# Side-chain swaps in a nanobody against a Butyrivibrio DUF1934 protein

The target was a DUF1934 domain-containing protein from Butyrivibrio.

Target sequence: MEKKANITVIGIHDRGESSPDTIESKGTCTWDVTDDGTNVIKGDEAKDESGEMVTTSFRITPTRIKMVRKGSFASVMVFEKGVDHVSTYNTPYGAMDMKVKTDILEVTEEKDHLCAHVKYVLEMDGQVTSNSDIKIDIESI

Starting nanobody (VHH), numbered sequentially along the chain: QVQLQESGGGLVQAGGSLRLSCAASGSIINVDYVTWYRQAPGKQREWVATMFELGGRKYASSVEGRFTLSRDNAKNTVYLQMNSLKPEDTAVYYCNLEKSGREYWGQGTQVTVSS

Computed backbone of the complex, before any changes:
């Protein structure tokens, strides 16, 4: 049965250009658990730090997290420890190969509380663009 | 409403370097892309380089290897480091930012490379 929850996502992104960027988003979401035990998190529309309306959704298991961000520019990232995930990132200026290399993936599942911690490296066209640390906290209302 | 202001242009001898800045009046975290264009007198505006939200970068072939994009999100600023400058790099350089389907333009900064 689908339930409402609060979601907090804190990302620390080291892009190699200056000090790391910390991005925090807080909002509400729906939380459902599929028959195979996958946590399906659908974020309500919210403003990010720049004032943009974005929607972020997650599919979370103890071994794999899929993050889908929808807005002006949709992106899909898959995190799986020990498995590099490759996709194509399409832009008006051409396509880029995107690779996500997951160093840490930890998931704590409780009845009313779901926590995830991901550390990963992002490569675009073979070049490292970010070392990122993301913490996701979901608590049922 | 995002306002952009370029700076860092000037006169430099061939082989020299300049760093252009594009300062935004608001956060540049999660903008779709930031692009530099340039326009020389009597020529059409040409694309120079684009930085994307996820950190990917694309460069025009005429500048690849010489120009480098970077950013400082705490200062809401994108940089274009221009090395090994040539007289043909002489132009007004414009910063363009796209966010939520809207484009914002700066006023431009003049770069002049003497031989």
């Amino acid at each position: 049965m689908e339930k409402k929850a609060n979601i907090t996502v804190i990302g620390i992104h080291d892009r190699g250009e200056s000090s790391p960027d910390t991005i925090e988003s807080k909002g509400t979401c729906t939380w459902d658990v599929t028959d195979d035990g996958t946590n399906v998190i659908k974020g309500d529309e919210a403003k990010d730090e720049s004032g943009e309306m974005v929607t972020t959704s997650f599919r979370i298991t103890p071994t794999r997290i899929k993050m889908v961000r929808k807005g002006s520019f949709a992106s899909v990232m898959v995190f799986e420890k020990g498995v590099d995930h490759v996709s194509t990132y399409n832009t008006p200026y051409g396509a880029m190969d995107m690779k996500v290399k997951t160093d840490i993936l930890e998931v704590t599942e409780e009845k009313d509380h779901l926590c995830a911690h991901v550390k990963y490296v992002l490569e675009m066209d073979g070049q490292v663009t970010s070392n990122s640390d993301i913490k996701i906290d979901i608590e049922s209302i | 409403q995002v306002q952009l202001q370029e700076s860092g242009g000037g006169l430099v001898q061939a082989g020299g370097s300049l760093r252009l800045s594009c300062a935004a009046s608001g956060s540049i975290i999660n903008v779709d892309y930031v692009t530099w264009y340039r326009q020389a007198p009597g020529k059409q505006r040409e694309w120079v380089a684009t930085m994307f939200e996820l950190g990917g970068r694309k460069y025009a072939s005429s500048v690849e290897g010489r120009f480098t994009l970077s950013r400082d999100n705490a200062k809401n600023t994108v940089y274009l480091q221009m090395n090994s400058l040539k007289p043909e790099d002489t132009a007004v350089y414009y910063c363009n930012l796209e966010k939520s389907g809207r484009e914002y333009w700066g006023q431009g900064t003049q770069v002049t490379v003497s031989s």

However believable they seem, the structures and binding effects described here were computed, not measured.

## Asp32→Asn/Thr50→Phe

This variant was predicted to bind better than the starting nanobody. In CDR2, Thr50 had rested against target Tyr93, whereas the larger Phe50 also reached target Thr91 and Met96. In CDR1, Asp32 had only grazed the target, while the uncharged Asn32 settled against target Phe73. Burying more nonpolar surface probably helped, though neither swap was tested alone. Both were carried forward in the current lead.

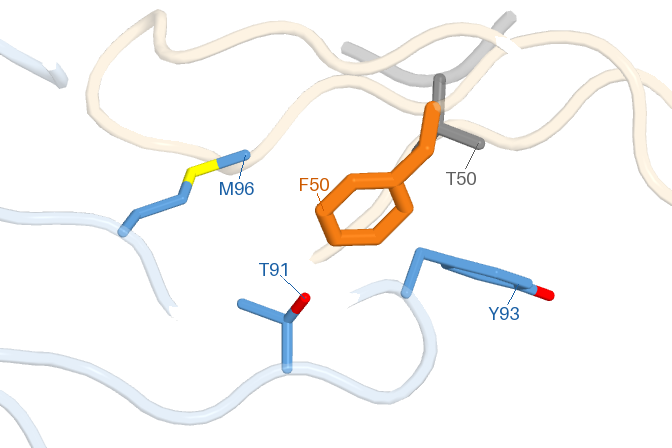
Thr50→Phe is shown with the old side chain in gray, the new one in orange, and target Thr91, Tyr93 and Met96 in blue. These views use one predicted model apiece and draw its polar contacts as dashes; the description keeps to bonds found in a majority of the models.

## Leu54→Ile/Arg57→Phe

These CDR2 swaps were predicted to be strongly deleterious. Leu54 had touched target Leu122 and made a backbone hydrogen bond to target Thr129, while Arg57 had formed a salt bridge with target Glu17. The variant could not be placed reliably on the target. Phenylalanine cannot supply the lost charge, and isoleucine branches closer to the backbone than leucine, so either swap could have been responsible.

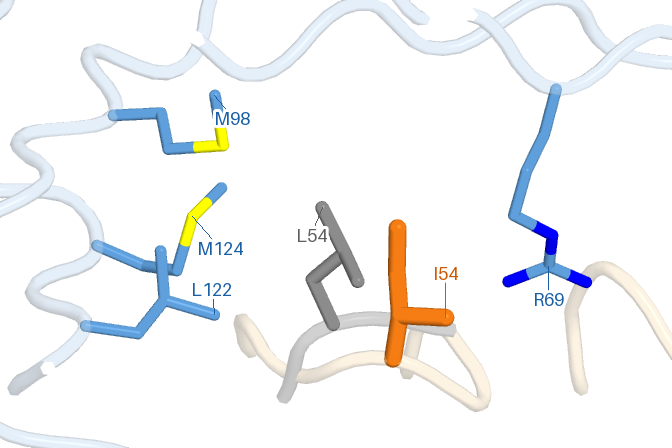
Leu54→Ile is overlaid on the earlier design's pose, beside target Arg69, Met98, Leu122 and Met124.

## Asn30→Leu/Gly56→Ala

Much weaker binding was predicted for this pair. Asn30 in CDR1 had only brushed target Arg69, and Gly56 in CDR2 had lain at the edge of target Met96, Met124 and Thr129. No dependable model of the complex emerged. Even a methyl group can disturb a loop that relies on glycine's flexibility, but the two effects could not be separated here.

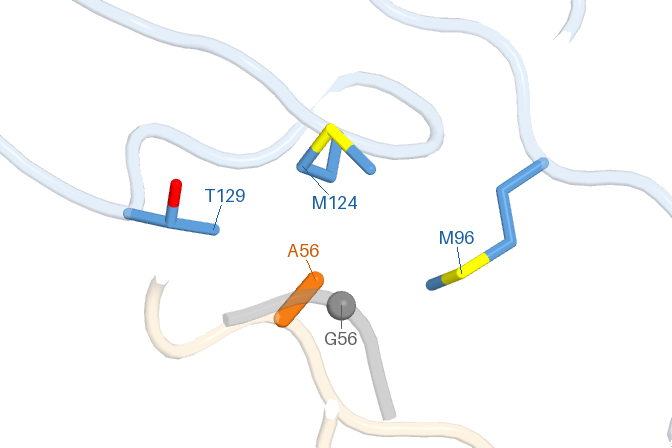
Gly56→Ala appears with target Met96, Met124 and Thr129.

## Leu54→Phe

This single swap was predicted to be beneficial. Where the leucine side chain had engaged only target Leu122, the phenylalanine ring lay against target Phe73, Ser75, Met77, Met98, Leu122 and Met124. The backbone hydrogen bond to target Thr129 survived, although binder Lys58 lost its bond to the backbone of target Ala95.

Flexible methionine side chains mold well around aromatic rings, so fuller occupation of this largely hydrophobic pocket was the likely source of the gain. The variant became the current lead.

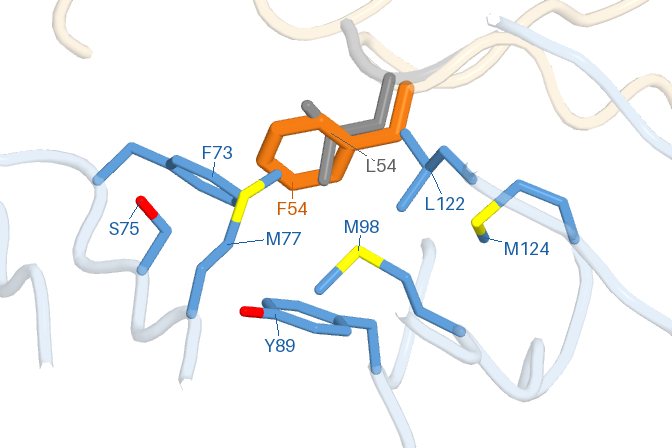
Leu54→Phe is shown among target Phe73, Ser75, Met77, Tyr89, Met98, Leu122 and Met124.

## Gly101→Ser

This CDR3 swap was predicted to be neutral. Glycine and serine alike made only glancing contact with target Ser72, so the added hydroxyl apparently found nothing useful to do. The current lead kept Gly101.

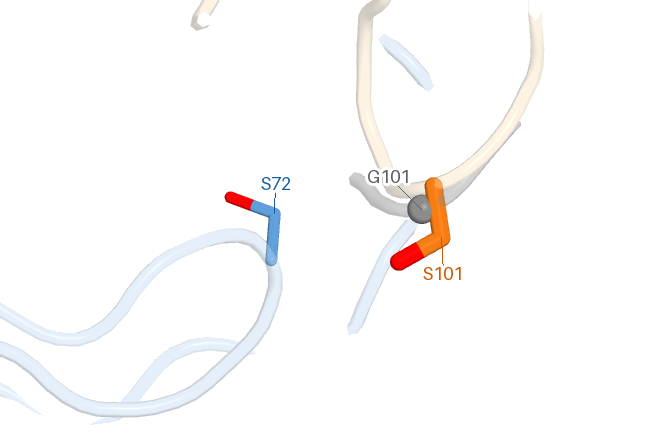
Gly101→Ser is drawn next to target Ser72.

## Asn30→Leu

With this swap alone, the nanobody was predicted to bind worse. Neither residue at this CDR1 position held a lasting contact with the target. Elsewhere, binder Lys58 regained its hydrogen bond to target Ala95 and binder Ser100 met target Asp48, so the contacts did not explain the decline.

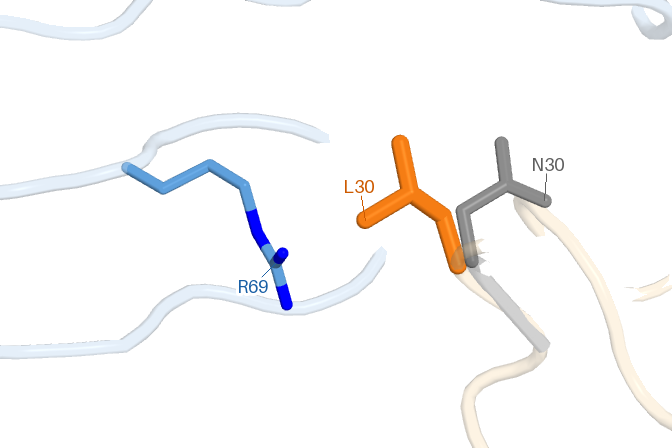
Asn30→Leu is shown with target Arg69.

## Thr35→Trp/Lys58→Trp

The double tryptophan variant was predicted to bind far more weakly. Thr35 in CDR1 had sat against target Tyr93. Lys58 in CDR2 had run along target Tyr93, Gly94 and Met96 and formed a salt bridge with target Asp125, using both its hydrocarbon stem and its charged tip. The variant's binding geometry was uncertain, but crowding around the tyrosine and loss of the charge pair were both plausible causes.

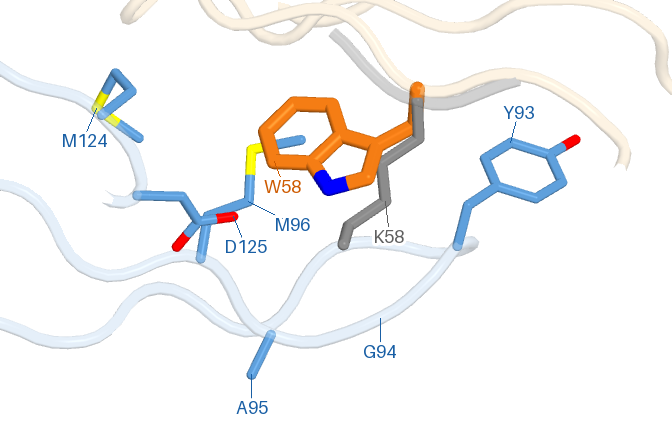
Lys58→Trp is superimposed on the earlier design's pose, with target Tyr93, Gly94, Ala95, Met96, Met124 and Asp125.

## Gly56→Tyr/Ser100→Gly

This combination was predicted to be highly deleterious. Tyr56 lay against target Met96, Met124, Gln127 and Thr129, a surface that glycine had hardly reached. In CDR3, Gly100 replaced serine's faint contacts with main-chain hydrogen bonding to target Glu49 and Ser50.

However, binder Thr35 and Trp47 stopped packing against target Tyr93, although Thr35 now hydrogen-bonded to it, and binder Phe50 left target Thr91. The new contacts may have come at the expense of more valuable ones.

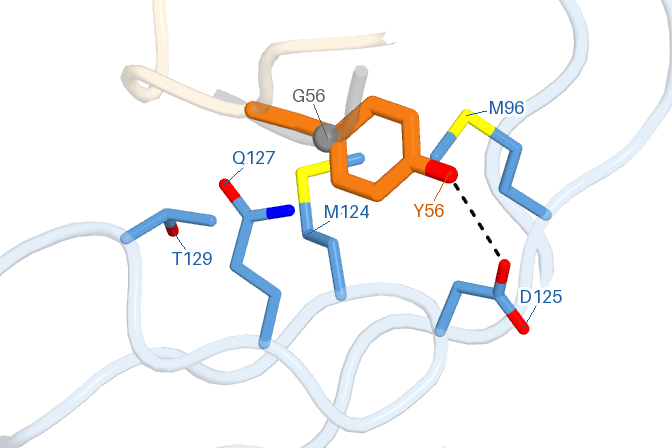
Gly56→Tyr appears beside target Met96, Met124, Asp125, Gln127 and Thr129.

## Phe50→Glu/Phe54→Tyr

Replacing both CDR2 phenylalanines was predicted to make binding much worse. Phe50 had covered target Thr91, Pro92, Tyr93 and Met96, and Phe54 had filled the methionine-rich pocket. With no trustworthy placement for the variant, its contacts were unknown. Burying a carboxylate on the mostly nonpolar patch at position 50 seemed costlier than adding a hydroxyl at 54, but this pair could not settle the matter.

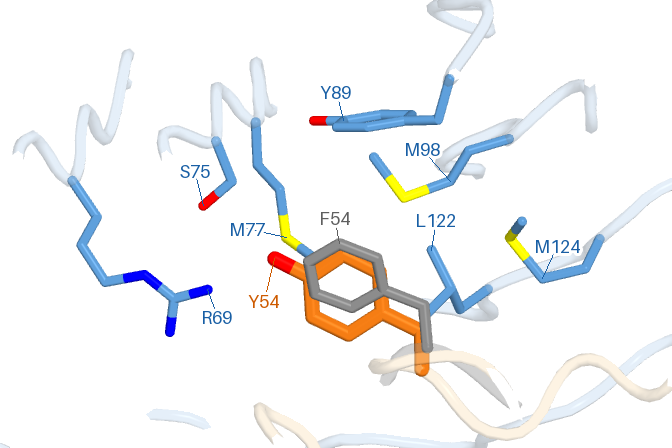
Phe54→Tyr is laid onto the earlier design's pose, amid target Arg69, Ser75, Met77, Tyr89, Met98, Leu122 and Met124.

## Asn32→Val

Valine at this CDR1 position was predicted to weaken binding greatly. In the current lead, Asn32 had only skimmed target Arg69 and Phe73. Val32 packed against that phenylalanine, as did binder Tyr33, but Tyr33 and Phe50 of the binder both lost target Pro92, and Phe50 also lost target Met96. The branched side chain may have shifted the nanobody on the target's Pro92 loop.

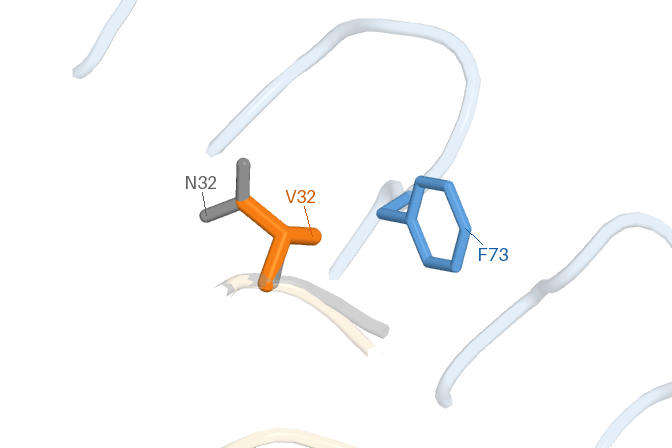
Asn32→Val is shown near target Phe73, with the old binder laid onto the new pose.

## Phe54→Pro/Arg102→Thr

This variant was predicted to bind far worse than the current lead. Pro54 kept the backbone hydrogen bond to target Thr129 and still touched target Phe73, Leu122 and Met124, but no longer reached Ser75, Met77 or Met98 in the pocket. In CDR3, Thr102 lost the contact that arginine had made with target Ser50. A partly emptied pocket was a reasonable explanation, though the CDR3 swap may have contributed.

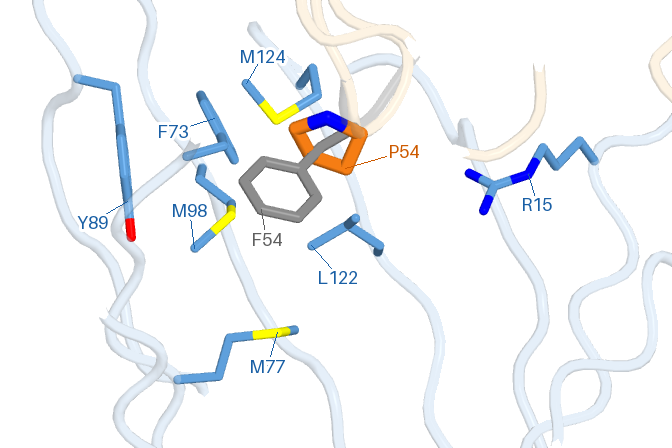
Phe54→Pro is drawn with target Arg15, Phe73, Met77, Tyr89, Met98, Leu122 and Met124.

## Arg57→Asn/Ser100→Leu

Together, these swaps were predicted to be severely deleterious. The short, neutral Asn57 gave up the salt bridge to target Glu17 and merely grazed target Met96. Leu100 found no stable partner where serine had brushed target Asp48, Ser50 and Ser72. Binder Arg71 also came close to the like-charged target Arg15, so poorer electrostatics probably played a part.

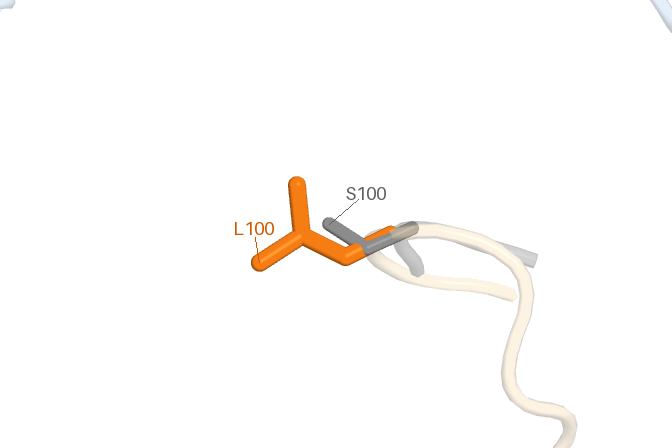
Ser100→Leu is shown with the old binder laid onto the new pose and no target residue near enough to draw.

## Tyr33→Phe/Gly56→Thr

The prediction for this pair was much weaker binding. Tyr33 in CDR1 had leaned on target Pro92, and Gly56 had made only marginal contacts. The variant yielded no reliable complex. Since phenylalanine preserves the ring, and the earlier variants lacking Gly56 had also fared badly, threonine was the likelier cause, though the missing tyrosine hydroxyl could have mattered too.

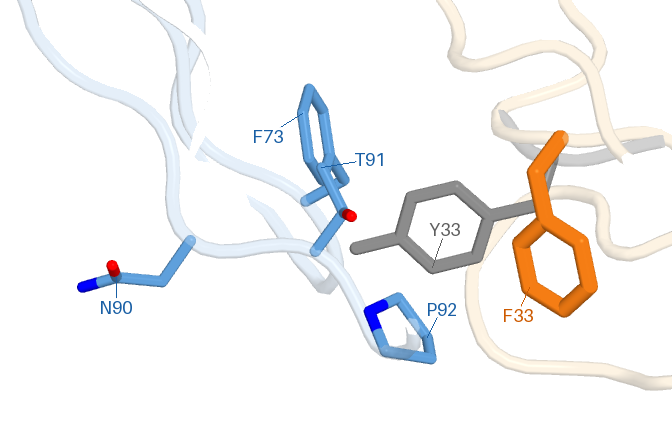
Tyr33→Phe is overlaid on the earlier design's pose, near target Phe73, Asn90, Thr91 and Pro92.

## Tyr33→Asp/Arg102→Glu

With these two acidic residues, the nanobody was predicted to bind much worse. Asp33 touched target Phe73 instead of Pro92, and Glu102 lost arginine's contact with target Ser50. Packing also lapsed between binder Ile29 and target Ile23, binder Phe50 and target Pro92, and binder Phe52 and target Thr91. Losing the ring may have loosened the interface, while negative charge in CDR3 may have been unwelcome near target Asp48 and Glu49.

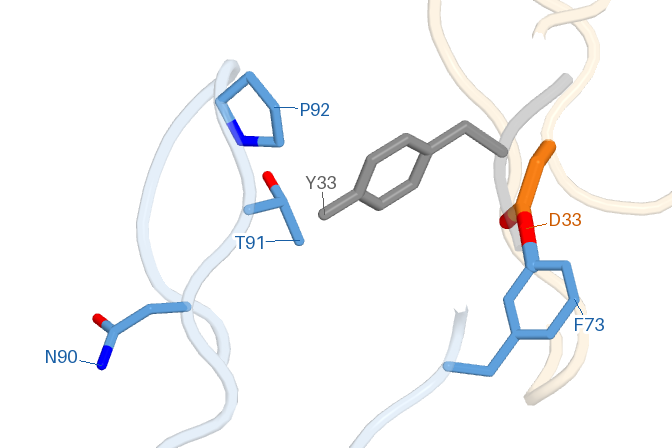
Tyr33→Asp appears with target Phe73, Asn90, Thr91 and Pro92.

## Glu53→Val/Phe54→Tyr

These adjacent CDR2 swaps were predicted to be neutral overall. Val53 gave up glutamate's salt bridge with target Arg69 and scarcely met target Phe73. Tyr54 stayed in the pocket, kept the backbone bond to target Thr129, exchanged target Phe73 for Tyr89 and added a hydrogen bond to target Ser75.

The pocket thus appeared able to accept tyrosine, which pointed to Glu50 as the main problem in Phe50→Glu/Phe54→Tyr. Here, a gain and a loss may have canceled, or both may have been small. Neither swap was kept.

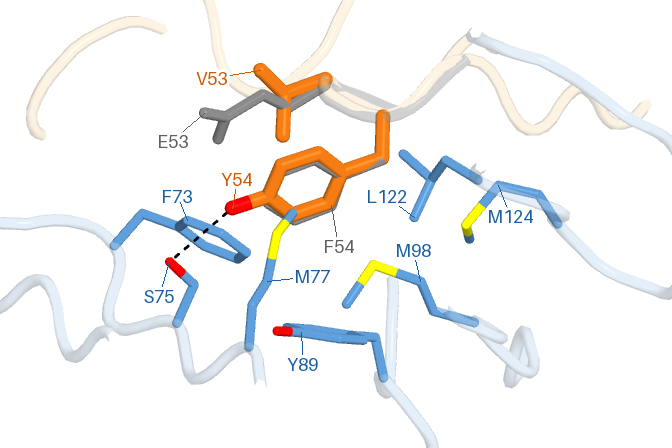
Glu53→Val/Phe54→Tyr is shown with target Phe73, Ser75, Met77, Tyr89, Met98, Leu122 and Met124.

## Phe52→Ile/Glu98→Lys

This variant was predicted to bind more tightly. In CDR2, the smaller Ile52 retained target Tyr89 and Met96 while releasing target Phe73, Thr91 and Met124. In CDR3, Glu98 had lacked a steady partner, whereas Lys98 lay against target Phe73. Binder Tyr33 also gained that ring and binder Lys58 recovered its bond to target Ala95, although binder Phe50 lost target Pro92.

Lysine suits an aromatic face better than glutamate does, and less bulk at position 52 may have let its neighbors settle. The benefit could not be assigned to either swap, and both entered the current lead.

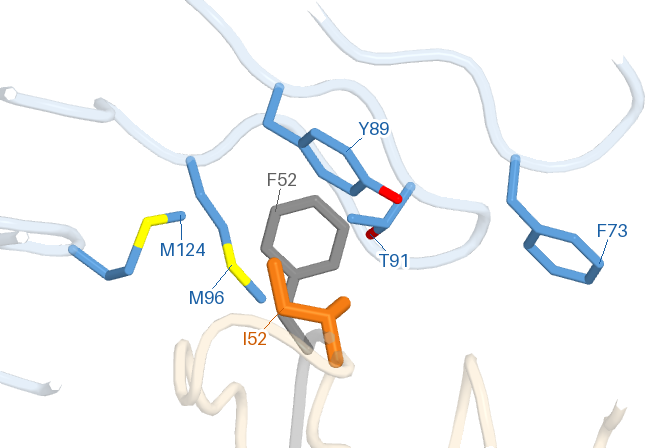
Phe52→Ile is drawn among target Phe73, Tyr89, Thr91, Met96 and Met124.

## Phe50→Arg

Arginine here was predicted to be strongly deleterious. It still touched target Tyr93 but lost phenylalanine's contacts with target Thr91 and Met96. Binder Thr35 and the framework residue Trp47 also came away from that tyrosine, and binder Tyr37 lost its hydrogen bond to it. As with glutamate, a charge at position 50 seemed incompatible with the cluster that held target Tyr93.

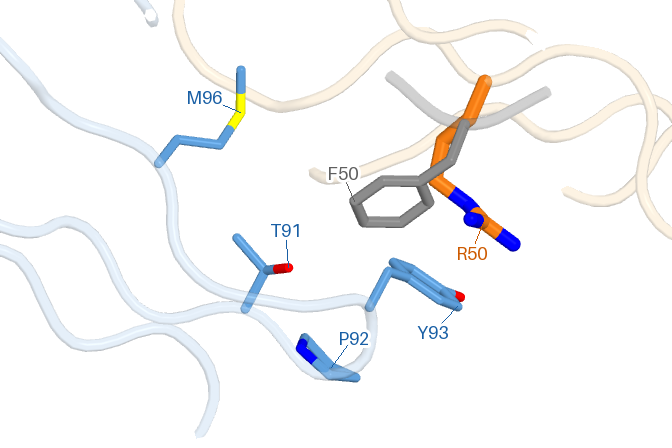
Phe50→Arg appears beside target Thr91, Pro92, Tyr93 and Met96.

## Gly56→Ile

This variant was predicted to bind far more weakly. Isoleucine turned glycine's light touches on target Met96, Met124 and Thr129 into packing contacts. Yet binder Phe50 lost target Thr91, binder Lys58 lost its bond to target Ala95, and binder Arg71 approached target Arg15. Because this swap came alone, it implicated position 56 directly. A side chain there probably distorted CDR2 or displaced it, which would also fit the alanine, tyrosine and threonine variants.

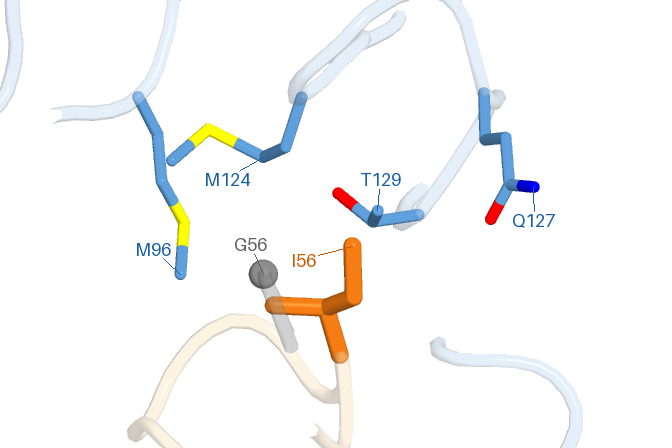
Gly56→Ile is shown with target Met96, Met124, Gln127 and Thr129.

## What the predictions favored

The best design overall carried Asp32→Asn/Thr50→Phe/Phe52→Ile/Leu54→Phe/Glu98→Lys. It was predicted to bind far better than the starting nanobody, and its interface was modelled with confidence.

Final sequence: QVQLQESGGGLVQAGGSLRLSCAASGSIINVNYVTWYRQAPGKQREWVAFMIEFGGRKYASSVEGRFTLSRDNAKNTVYLQMNSLKPEDTAVYYCNLKKSGREYWGQGTQVTVSS

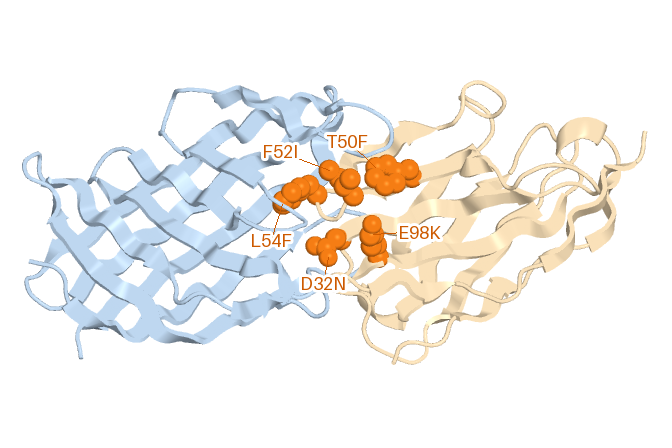
The whole final complex is shown with the target in pale blue, the binder in pale orange, and side chains that differ from the start as orange spheres.

The predictions favored two aromatic anchors in CDR2. Phe50 covered target Thr91, Tyr93 and Met96, with binder Thr35, Tyr37 and Trp47 completing the cluster around the tyrosine. Phe54 filled the pocket lined by target Met77, Tyr89, Met98, Leu122 and Met124, where tyrosine also seemed acceptable. Ile52 and Lys98 were favored as a pair, with Lys98 joining binder Asn32 and Tyr33 around target Phe73.

Around this core, the favored design kept complementary polar groups. Binder Glu53, Arg57 and Lys58 paired with target Arg69, Glu17 and Asp125, respectively, and framework Asn73 hydrogen-bonded to target Asp21.

The predictions argued most directly against charge at binder position 50, replacement of Gly56, valine at 32 and leucine at 30. Paired swaps also cautioned against shrinking Phe54, altering Tyr33, enlarging Thr35, or removing the positive charges at 57, 58 and 102. Extra contact at the rim was not enough by itself, and often came with a looser modelled hold on the target's Tyr93 loop.